# DUF4325 nanobody: interface variants

Target, a DUF4325 domain-containing protein from an unclassified Elusimicrobiota bacterium: MTDNNDTAARISIREVCGDAPLTGTSGIKIHKLIVSHWAASKSVEVDFAKVRPSPTFLHEAIGRLIGQFPKAEIVAKLRLSGLSALDKKTLNGIVVNQYHALVNAEKLKNRPRIIPKLKE

Starting binder, a 117-residue nanobody (VHH): QVQLQESGGGLVQAGGSLRLSCKASGITEPFLIMTWYRQAPGKERELVALIVGEDKTVTVDSVKGRFTISRDNVQNTVYLEMNNLKPEDTAVYYCNASDLYRGLEYWGQGTQVTVSS

Modelled complex:
Amino acid sequence: MTDNNDTAARISIREVCGDAPLTGTSGIKIHKLIVSHWAASKSVEVDFAKVRPSPTFLHEAIGRLIGQFPKAEIVAKLRLSGLSALDKKTLNGIVVNQYHALVNAEKLKNRPRIIPKLKE
Amino acid sequence: QVQLQESGGGLVQAGGSLRLSCKASGITEPFLIMTWYRQAPGKERELVALIVGEDKTVTVDSVKGRFTISRDNVQNTVYLEMNNLKPEDTAVYYCNASDLYRGLEYWGQGTQVTVSS
């Protein structure tokens, strides 16, 4: 009802990570910030302007979300900006691989699963 | 504005085939993820198949080997080819398009598939 629930939080990779290499550790840091904002009912924009993320960074920061949250929730609560065309290709490949892995993992469990929507 | 238009539904006998189409209009680039869902009366909506990027597909076990998802990025259309249809496949089939980068999601209005014994 109020604009507070519609306010997006913005994560600047450059501001959060500074000049540090954008690797797995910094990717985990961004992942935790995204999840923290979502827990506070804020959508998140992650701004990749003027940074060079490694594939491992993209996997840990963004790709890992696919295994943890339903697609509809990620799309509703996440926006990504400032990625180069090359980095988008890398991230698209990670997204594809994560959905493949998600379906294979559900087959191996061989039992009904409660989808992680209970925190919503 | 972006619109998704499903077509190809209808009434078919068990063992028959249908091809659903979902044409996206008002777009300048293909969506990353195209998905077919279905919903039978009194049931929750369920995932049927999705395609990510050009040709990486995921299909749920209940329709694996019978349904195939594909896309044509020139025509901005996604397809669901349904073979060896069974009465339990009776549902409204919904097309969904997702753009992770801009946080956008679009739904078609659905197309009815009815499989008679």

The sequence shown for the target may be one domain of a longer protein. Both chains were numbered sequentially from their first residue, so the nanobody positions do not follow a standard antibody scheme. Structures and binding outcomes alike were computed, not measured, and experiments could disagree with them.

## The site

The binder sat against a mostly helical face of the target. Target residues K71, A72, I74 and V75 lay on one helical stretch, and K88, N92, V95, V96, Y99, H100, V103 and K107 on others. The strand residues L78, R79 and L80 and the loop residue L83 completed the surface. It was a mixed site, with greasy patches bordered by several lysines.

In the starting model, binder CDR1 and CDR2 covered the helices. L32 lay against N92 and V95, L50 against Y99, V52 against V95 and V96, and V58 against Y99 and V103. The framework residue D61 formed a salt bridge with target K107. In CDR3, N96 and S98 hydrogen-bonded to K71, and E105 formed a salt bridge with the same lysine. Y101 was the busiest residue: its backbone paired with that of L80, its side chain hydrogen-bonded to N92 and to the backbone of K88, and its ring rested among L80, L83, K88, L91 and N92.

Each variant below was built on the reference, meaning the best design up to that point.

## G103→L

The variant carried G103→L, in CDR3, and the prediction was destabilizing for binding. G103 had made only slight contact with target V75, L78 and R79. The leucine reached further, covering A76, K77, L78 and R79, and binder L100 gained a backbone hydrogen bond with L80. However, Y101 lost its hydrogen bond to the backbone of K88. The larger side chain probably disturbed the loop, costing more than its new contacts returned. The reference was unchanged.

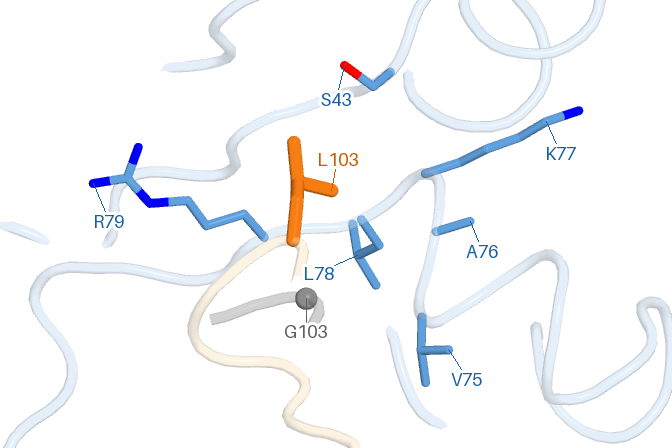
G103→L in CDR3, with the old side chain in gray, the new one in orange and target residues including V75, L78 and R79 in blue. Dashes in these pictures mark polar contacts in a single prediction; the text follows the consensus of the predictions, so the two can differ.

## Y101→F

In the Y101→F variant, the binder's predicted hold on the target was weaker. This replacement removed only the hydroxyl of the central CDR3 tyrosine. The phenylalanine still lay against L80, L83, K88 and L91, but the hydrogen bonds to N92 and the K88 backbone were gone, as was the backbone pairing with L80. Binder I33 also came away from K71. Since the ring was kept, the loss suggests that the hydroxyl's polar contacts mattered here. The reference kept its tyrosine.

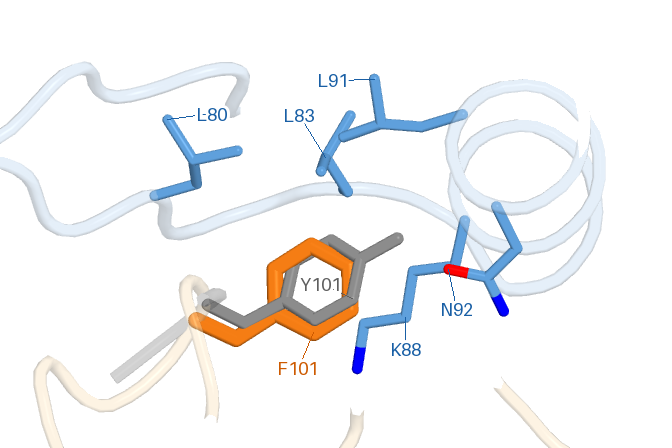
Y101→F in CDR3, beside target residues L80, L83, K88, L91 and N92.

## S98→N + Y101→R

With S98→N and Y101→R together, the binder's engagement with the target was expected to be severely impaired. S98 had hydrogen-bonded to K71, and Y101 had held its central place near L80 and N92. The model could not settle on a reliable arrangement for the variant, so there are no new contacts to interpret. Putting a positively charged arginine near K88, in place of an aromatic ring, is a plausible cause, but the two replacements were not separated. Neither was kept.

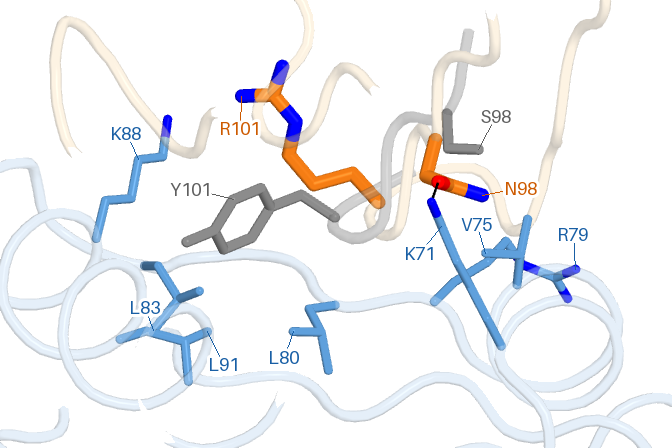
S98→N and Y101→R in CDR3, with target residues including K71, L80, K88 and L91.

## V52→I + L104→F

Once V52→I in CDR2 and L104→F in CDR3 were introduced, the interaction was predicted to weaken. V52 had lain against V95 and V96; the slightly longer isoleucine touched V96 and Y99 instead, giving up V95. At position 104, both the leucine and the phenylalanine only grazed V75. The exchange of V95 for Y99 may have been unfavorable, but the contacts explain little, and the pair cannot be untangled. The reference stood.

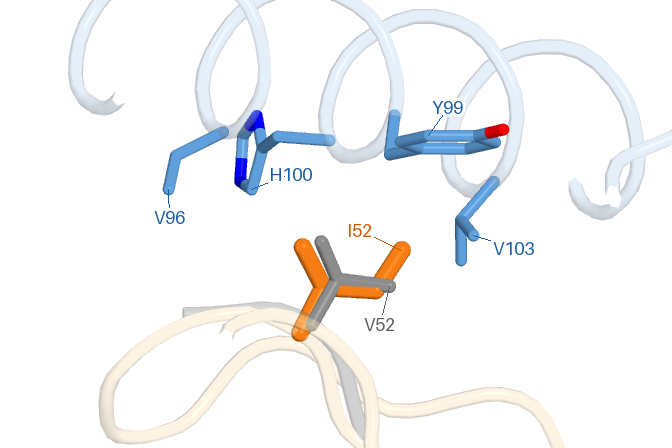
V52→I in CDR2, with the old binder laid onto the new pose, near target residues V96, Y99, H100 and V103.

## L100→R + R102→T

The variant joined L100→R to R102→T, both in CDR3, and was predicted to be strongly destabilizing for binding. L100 had sat loosely near I74, L78, R79, L80 and V95, a largely greasy pocket, while R102 had only brushed R79. No dependable placement emerged for the variant. A charged arginine would be a poor match for that pocket, though this pair alone could not show which replacement did the harm. The reference was retained.

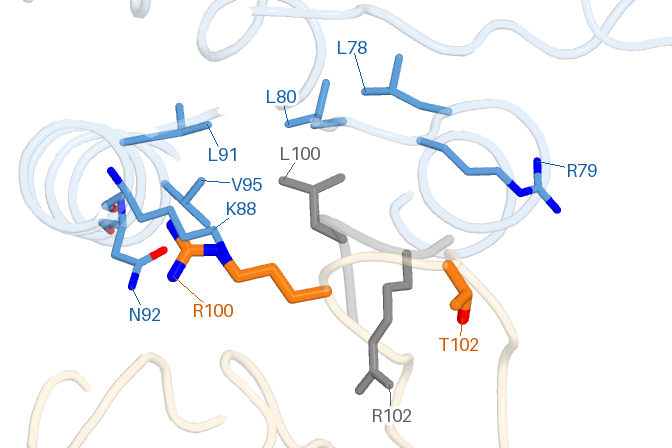
L100→R and R102→T in CDR3, laid onto the earlier design's pose, near target residues including L78, L80 and V95.

## L32→Y + L100→I

In the variant with L32→Y in CDR1 and L100→I in CDR3, the binder's predicted hold on the target was stronger. Y32 gained a hydrogen bond to N92 while giving up V95. I100 settled against V75 and L80 and paired with the L80 backbone, where L100 had made only loose contact. V60 also reached V103. There were costs: I33 left K71, and Y101 lost both L91 and its bond to the K88 backbone. The new polar contact at N92 and the firmer greasy contact at position 100 may both have helped, but the credit cannot be divided. The reference now carried Y32 and I100.

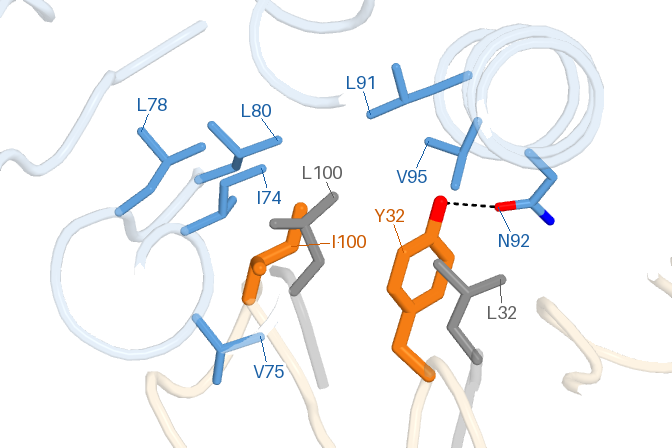
L32→Y in CDR1 and L100→I in CDR3, near target residues including V75, L80, N92 and V95.

## I100→R

With I100→R, the binder's engagement with the target was expected to be severely impaired. I100 had rested on V75 and L80 and shared a backbone hydrogen bond with L80. The arginine variant gave no trustworthy pose. This time the replacement stood alone, so the result bears directly on position 100: a long, charged side chain was a poor substitute for a compact greasy one, probably because its surroundings offer little to a charge. I100 remained in the reference.

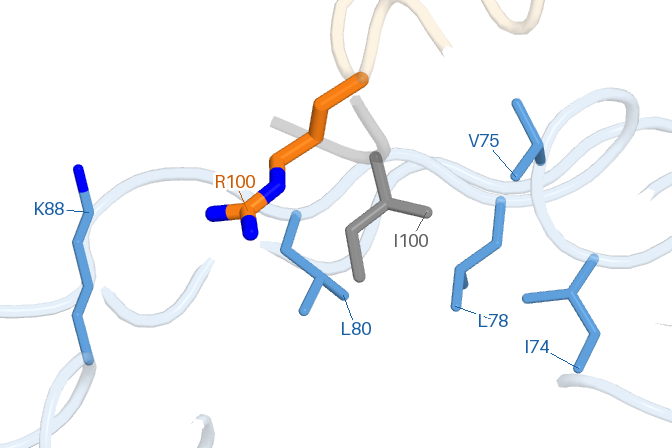
I100→R in CDR3, laid onto the earlier design's pose, near target residues I74, V75, L78, L80 and K88.

## V58→L

Once V58→L was introduced in CDR2, the predicted interaction strengthened. Valine and leucine touched the same three target residues, Y99, H100 and V103, and no other contact changed. The list of contacts therefore does not account for the gain. The likeliest reading is that the slightly larger leucine filled the same greasy spot more fully. The reference took on L58.

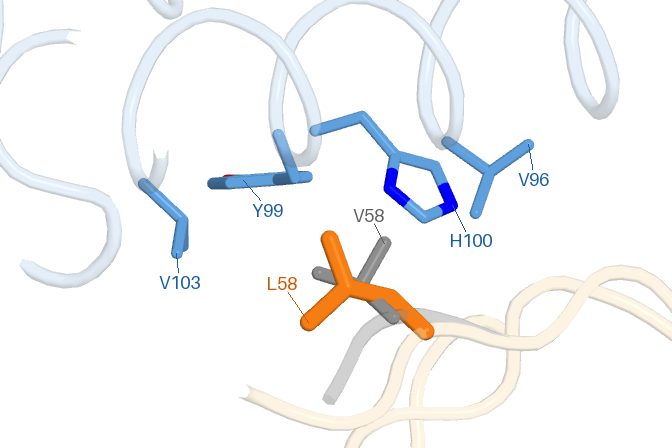
V58→L in CDR2, near target residues V96, Y99, H100 and V103.

## L58→H

The variant changed that same position, L58→H, and was predicted to be strongly destabilizing for binding. Histidine still lay against Y99 and V103 but lost H100. It is aromatic yet more polar than leucine, which probably suits this greasy spot less well. The size of the drop exceeds what one lost contact would suggest. L58 stayed in the reference.

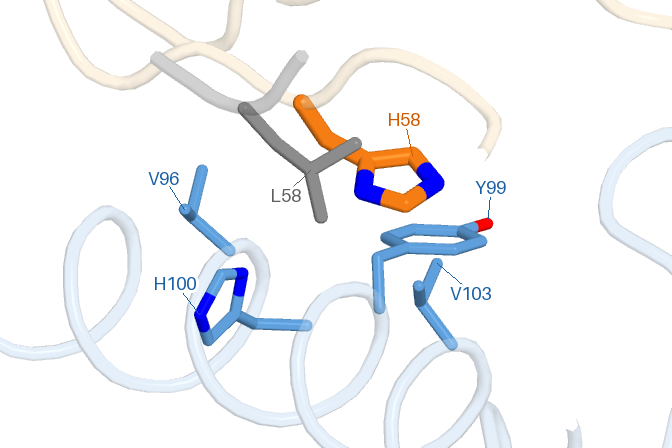
L58→H in CDR2, near target residues V96, Y99, H100 and V103.

## L50→E

In the L50→E variant, the binder's predicted hold on the target was far weaker. L50, in CDR2, had lain against the ring of Y99. With glutamate in its place, the model found no reliable pose, so any new partner is unknown. Replacing a greasy side chain with a charged one beside an aromatic residue probably forfeited that contact. The reference kept L50.

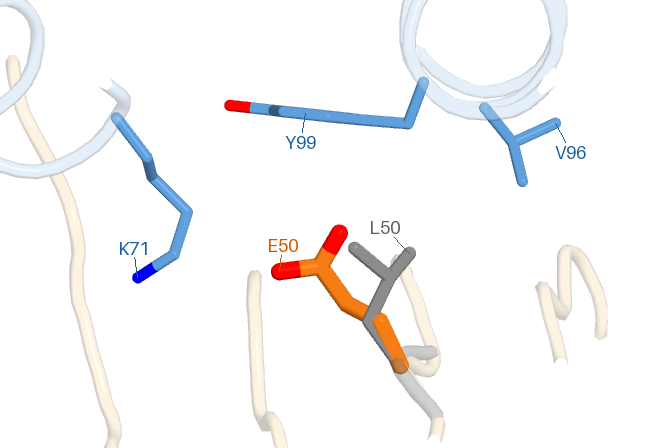
L50→E in CDR2, laid onto the earlier design's pose, near target residues K71, V96 and Y99.

## K56→L

With K56→L in CDR2, the binder's engagement with the target was expected to be impaired. K56 had run along N92, G93 and V96; the leucine kept N92 and V96 but dropped G93. Elsewhere, Y37 gained contact with K71, while L58 moved off V103. The shorter, uncharged side chain covered less of the helix, which may explain part of the loss. K56 stayed.

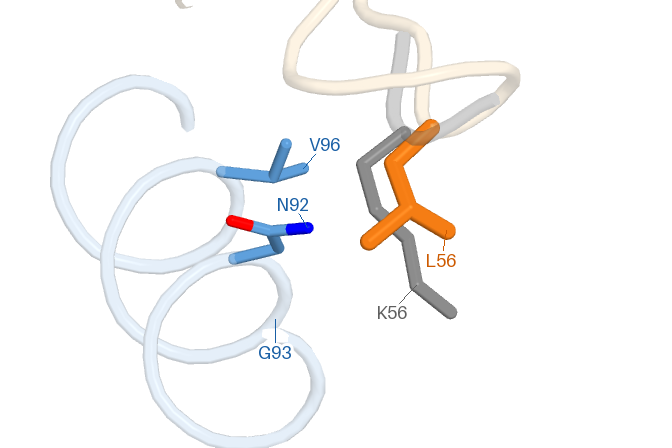
K56→L in CDR2, near target residues N92, G93 and V96.

## Y32→N

Once Y32→N was introduced in CDR1, the predicted interaction strengthened. Asparagine gave up the tyrosine's packing against N92 but kept the hydrogen bond to it. Around it, I33 returned to K71, S98 regained its hydrogen bond to K71, and the backbone of T57 formed one with H100. In exchange, K56 left N92, and S98 and I100 left V75. A small polar side chain may have satisfied N92 while letting the neighboring loops settle closer. The reference now held N32, L58 and I100.

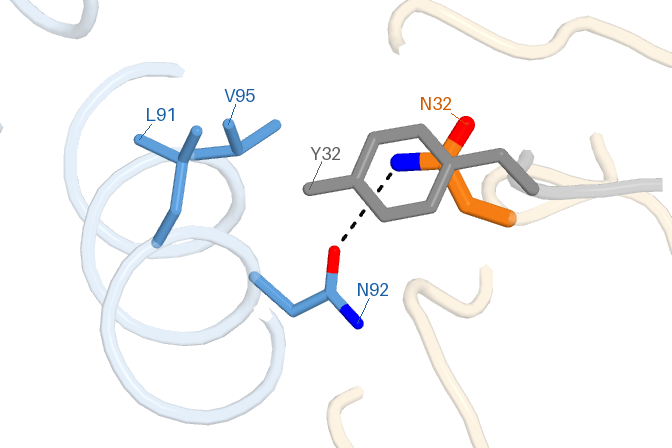
Y32→N in CDR1, near target residues L91, N92 and V95.

## I100→T

The variant carried I100→T, in CDR3, and was predicted to be strongly destabilizing for binding. In the current reference, I100 lay against L91. Threonine turned to L78 and L80 and took up a backbone pairing with L80, but Y101 lost its own pairing there along with its bond to the K88 backbone, and I33 left K71. Threonine is close to isoleucine in shape but more polar, so the loss of greasy surface probably mattered. The reference held.

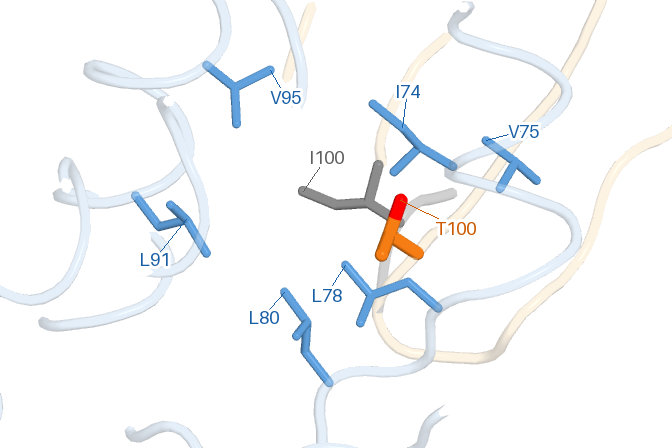
I100→T in CDR3, near target residues including V75, L78, L80 and L91.

## G53→H + T57→S

In the variant with G53→H and T57→S, both in CDR2, the binder's predicted hold on the target was weaker. G53 had come only marginally near N92, and H53 found no lasting partner. The backbone hydrogen bond from position 57 to H100 disappeared, leaving S57 with slight contact at V96. I33 lost K71, V52 lost V95 and L58 lost V103. The bulkier histidine may have shifted CDR2, but the two replacements were not tested apart. Neither was adopted.

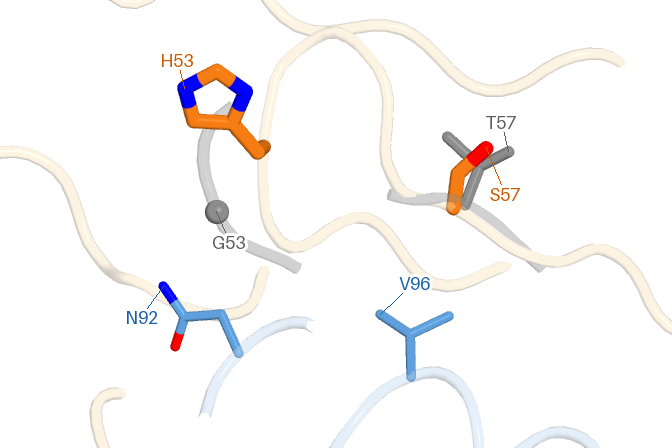
G53→H and T57→S in CDR2, near target residues N92 and V96.

## T35→D + Y101→T

With T35→D in CDR1 and Y101→T in CDR3, the binder's engagement with the target was expected to be severely impaired. D35 did form a salt bridge with K71, where T35 had made only marginal contact. T101, however, kept just the backbone pairing with L80 and some contact with that residue, losing L83, K88, L91 and N92. The missing aromatic ring probably outweighed the new charge pair, although the replacements came together. The reference kept both original residues.

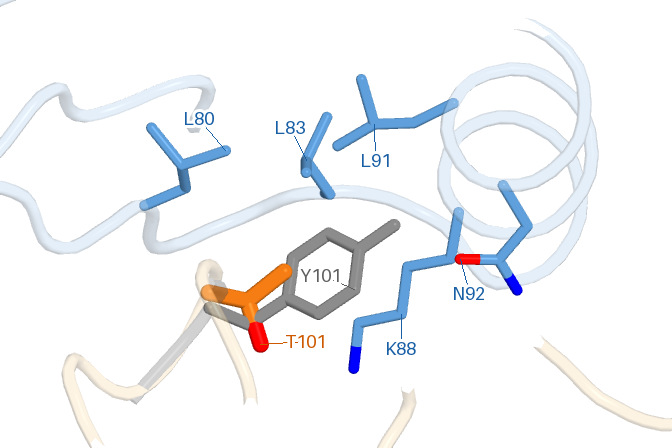
Y101→T in CDR3, from the variant that also carried T35→D, near target residues L80, L83, K88, L91 and N92.

## L50→W

Once L50→W was introduced in CDR2, the interaction was predicted to weaken sharply. Tryptophan still lay against Y99, so the direct contact survived. The losses were among its neighbors: V52 left V95, I100 left L91 and E105 left V75. The much larger side chain was probably too bulky for the space and pushed the surrounding loops off their places. L50 stayed.

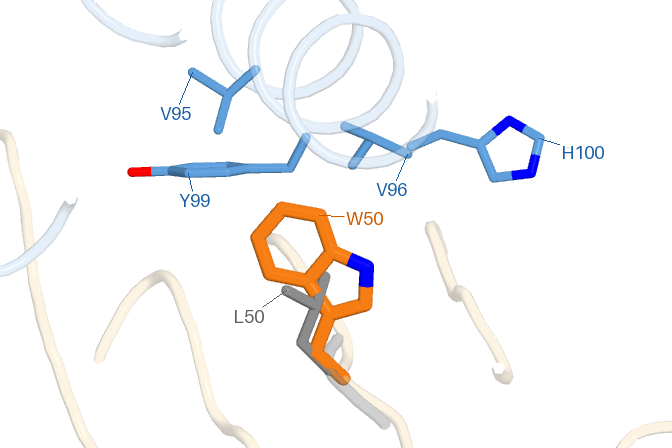
L50→W in CDR2, near target residues V95, V96, Y99 and H100.

## T57→S + D99→G

The variant paired T57→S in CDR2 with D99→G in CDR3, and was predicted to be strongly destabilizing for binding. As in the earlier variant with S57, the backbone hydrogen bond to H100 was lost. Position 99 stayed at the fringe of V75 with either residue. I33 also left K71, and I100 left L91. Glycine is more flexible than aspartate and may have loosened CDR3, but the pair leaves that unproven. The reference was unchanged.

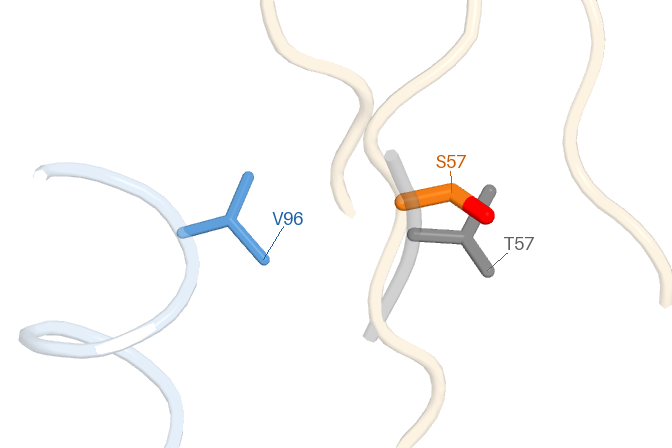
T57→S in CDR2, from the variant that also carried D99→G, near target residue V96.

## D99→Y

In the D99→Y variant, the binder's predicted hold on the target was far weaker. D99 had only skirted V75, and the tyrosine found no stable partner on the target. The effects showed elsewhere in CDR3: S98 lost its hydrogen bond to K71, I100 moved from L91 to I74 and V75, and E105 left A72. A large aromatic side chain here probably forced the loop to rearrange. D99 was kept.

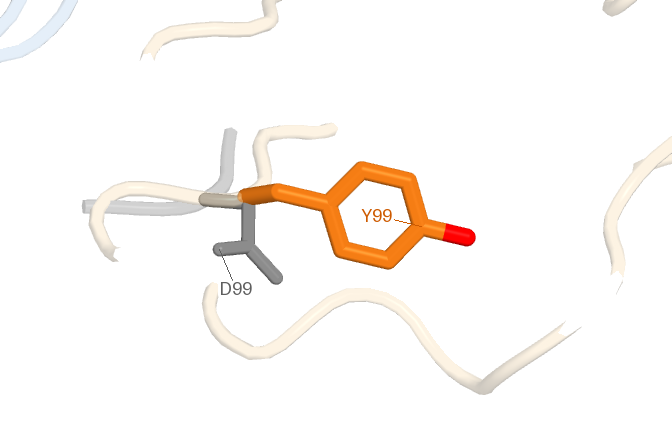
D99→Y in CDR3, where no target residue lies close enough to be drawn.

## Final design

The best design was the reference set by Y32→N. It differed from the start by L32→N, V58→L and L100→I, and was predicted to bind far better than the starting binder.

Final binder: QVQLQESGGGLVQAGGSLRLSCKASGITEPFNIMTWYRQAPGKERELVALIVGEDKTLTVDSVKGRFTISRDNVQNTVYLEMNNLKPEDTAVYYCNASDIYRGLEYWGQGTQVTVSS

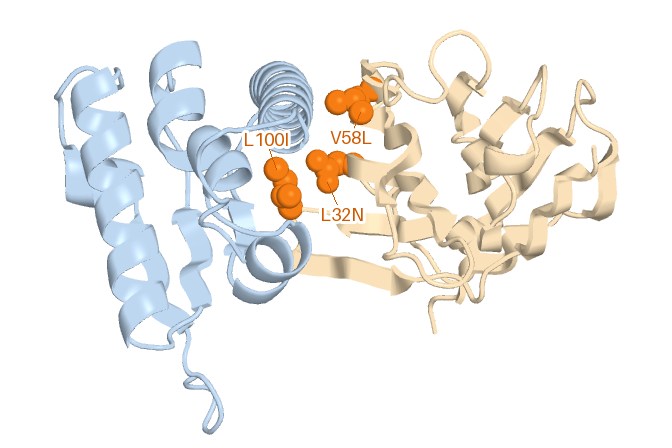
The whole final complex, with the target in pale blue, the binder in pale orange and the side chains that differ from the start as orange spheres.

## What this target wants from a binder

The predictions favor a tyrosine at binder position 101, offering both a ring for L80, L83 and L91 and a hydroxyl for N92 and the K88 backbone. Phenylalanine there cost binding on its own; arginine and threonine fared much worse, though each came with a second replacement.

Position 100 favors a compact, greasy side chain. Isoleucine was in the best design, while arginine and threonine each brought a large predicted loss when tested alone. Whether isoleucine truly beats leucine is open, because it arrived alongside L32→Y.

In CDR2, the helix around Y99 favors medium-sized greasy residues. Leucine suited position 58 better than valine or histidine, and at position 50 it outperformed both a charged glutamate and an oversized tryptophan. Lysine was preferred to leucine at 56. Threonine at 57 is worth keeping, with some doubt, since serine was only tried in company.

Position 32 faces N92 and favors a small polar residue: asparagine was predicted to improve on tyrosine. Near K71, the final model keeps N96, S98 and E105 as polar or acidic partners, and D61 plays a similar part at K107. None of these four was tested alone, so their value is inferred from contacts. An added acid at position 35 did not rescue a binder that had lost Y101.

What to avoid, on these predictions, is charge in the greasy contacts at 50 and 100, and bulk where CDR3 has little room, as at 99 and 103. Several poor variants gained contacts at the changed position while losing them nearby, so a replacement is best judged by what it does to the whole interface.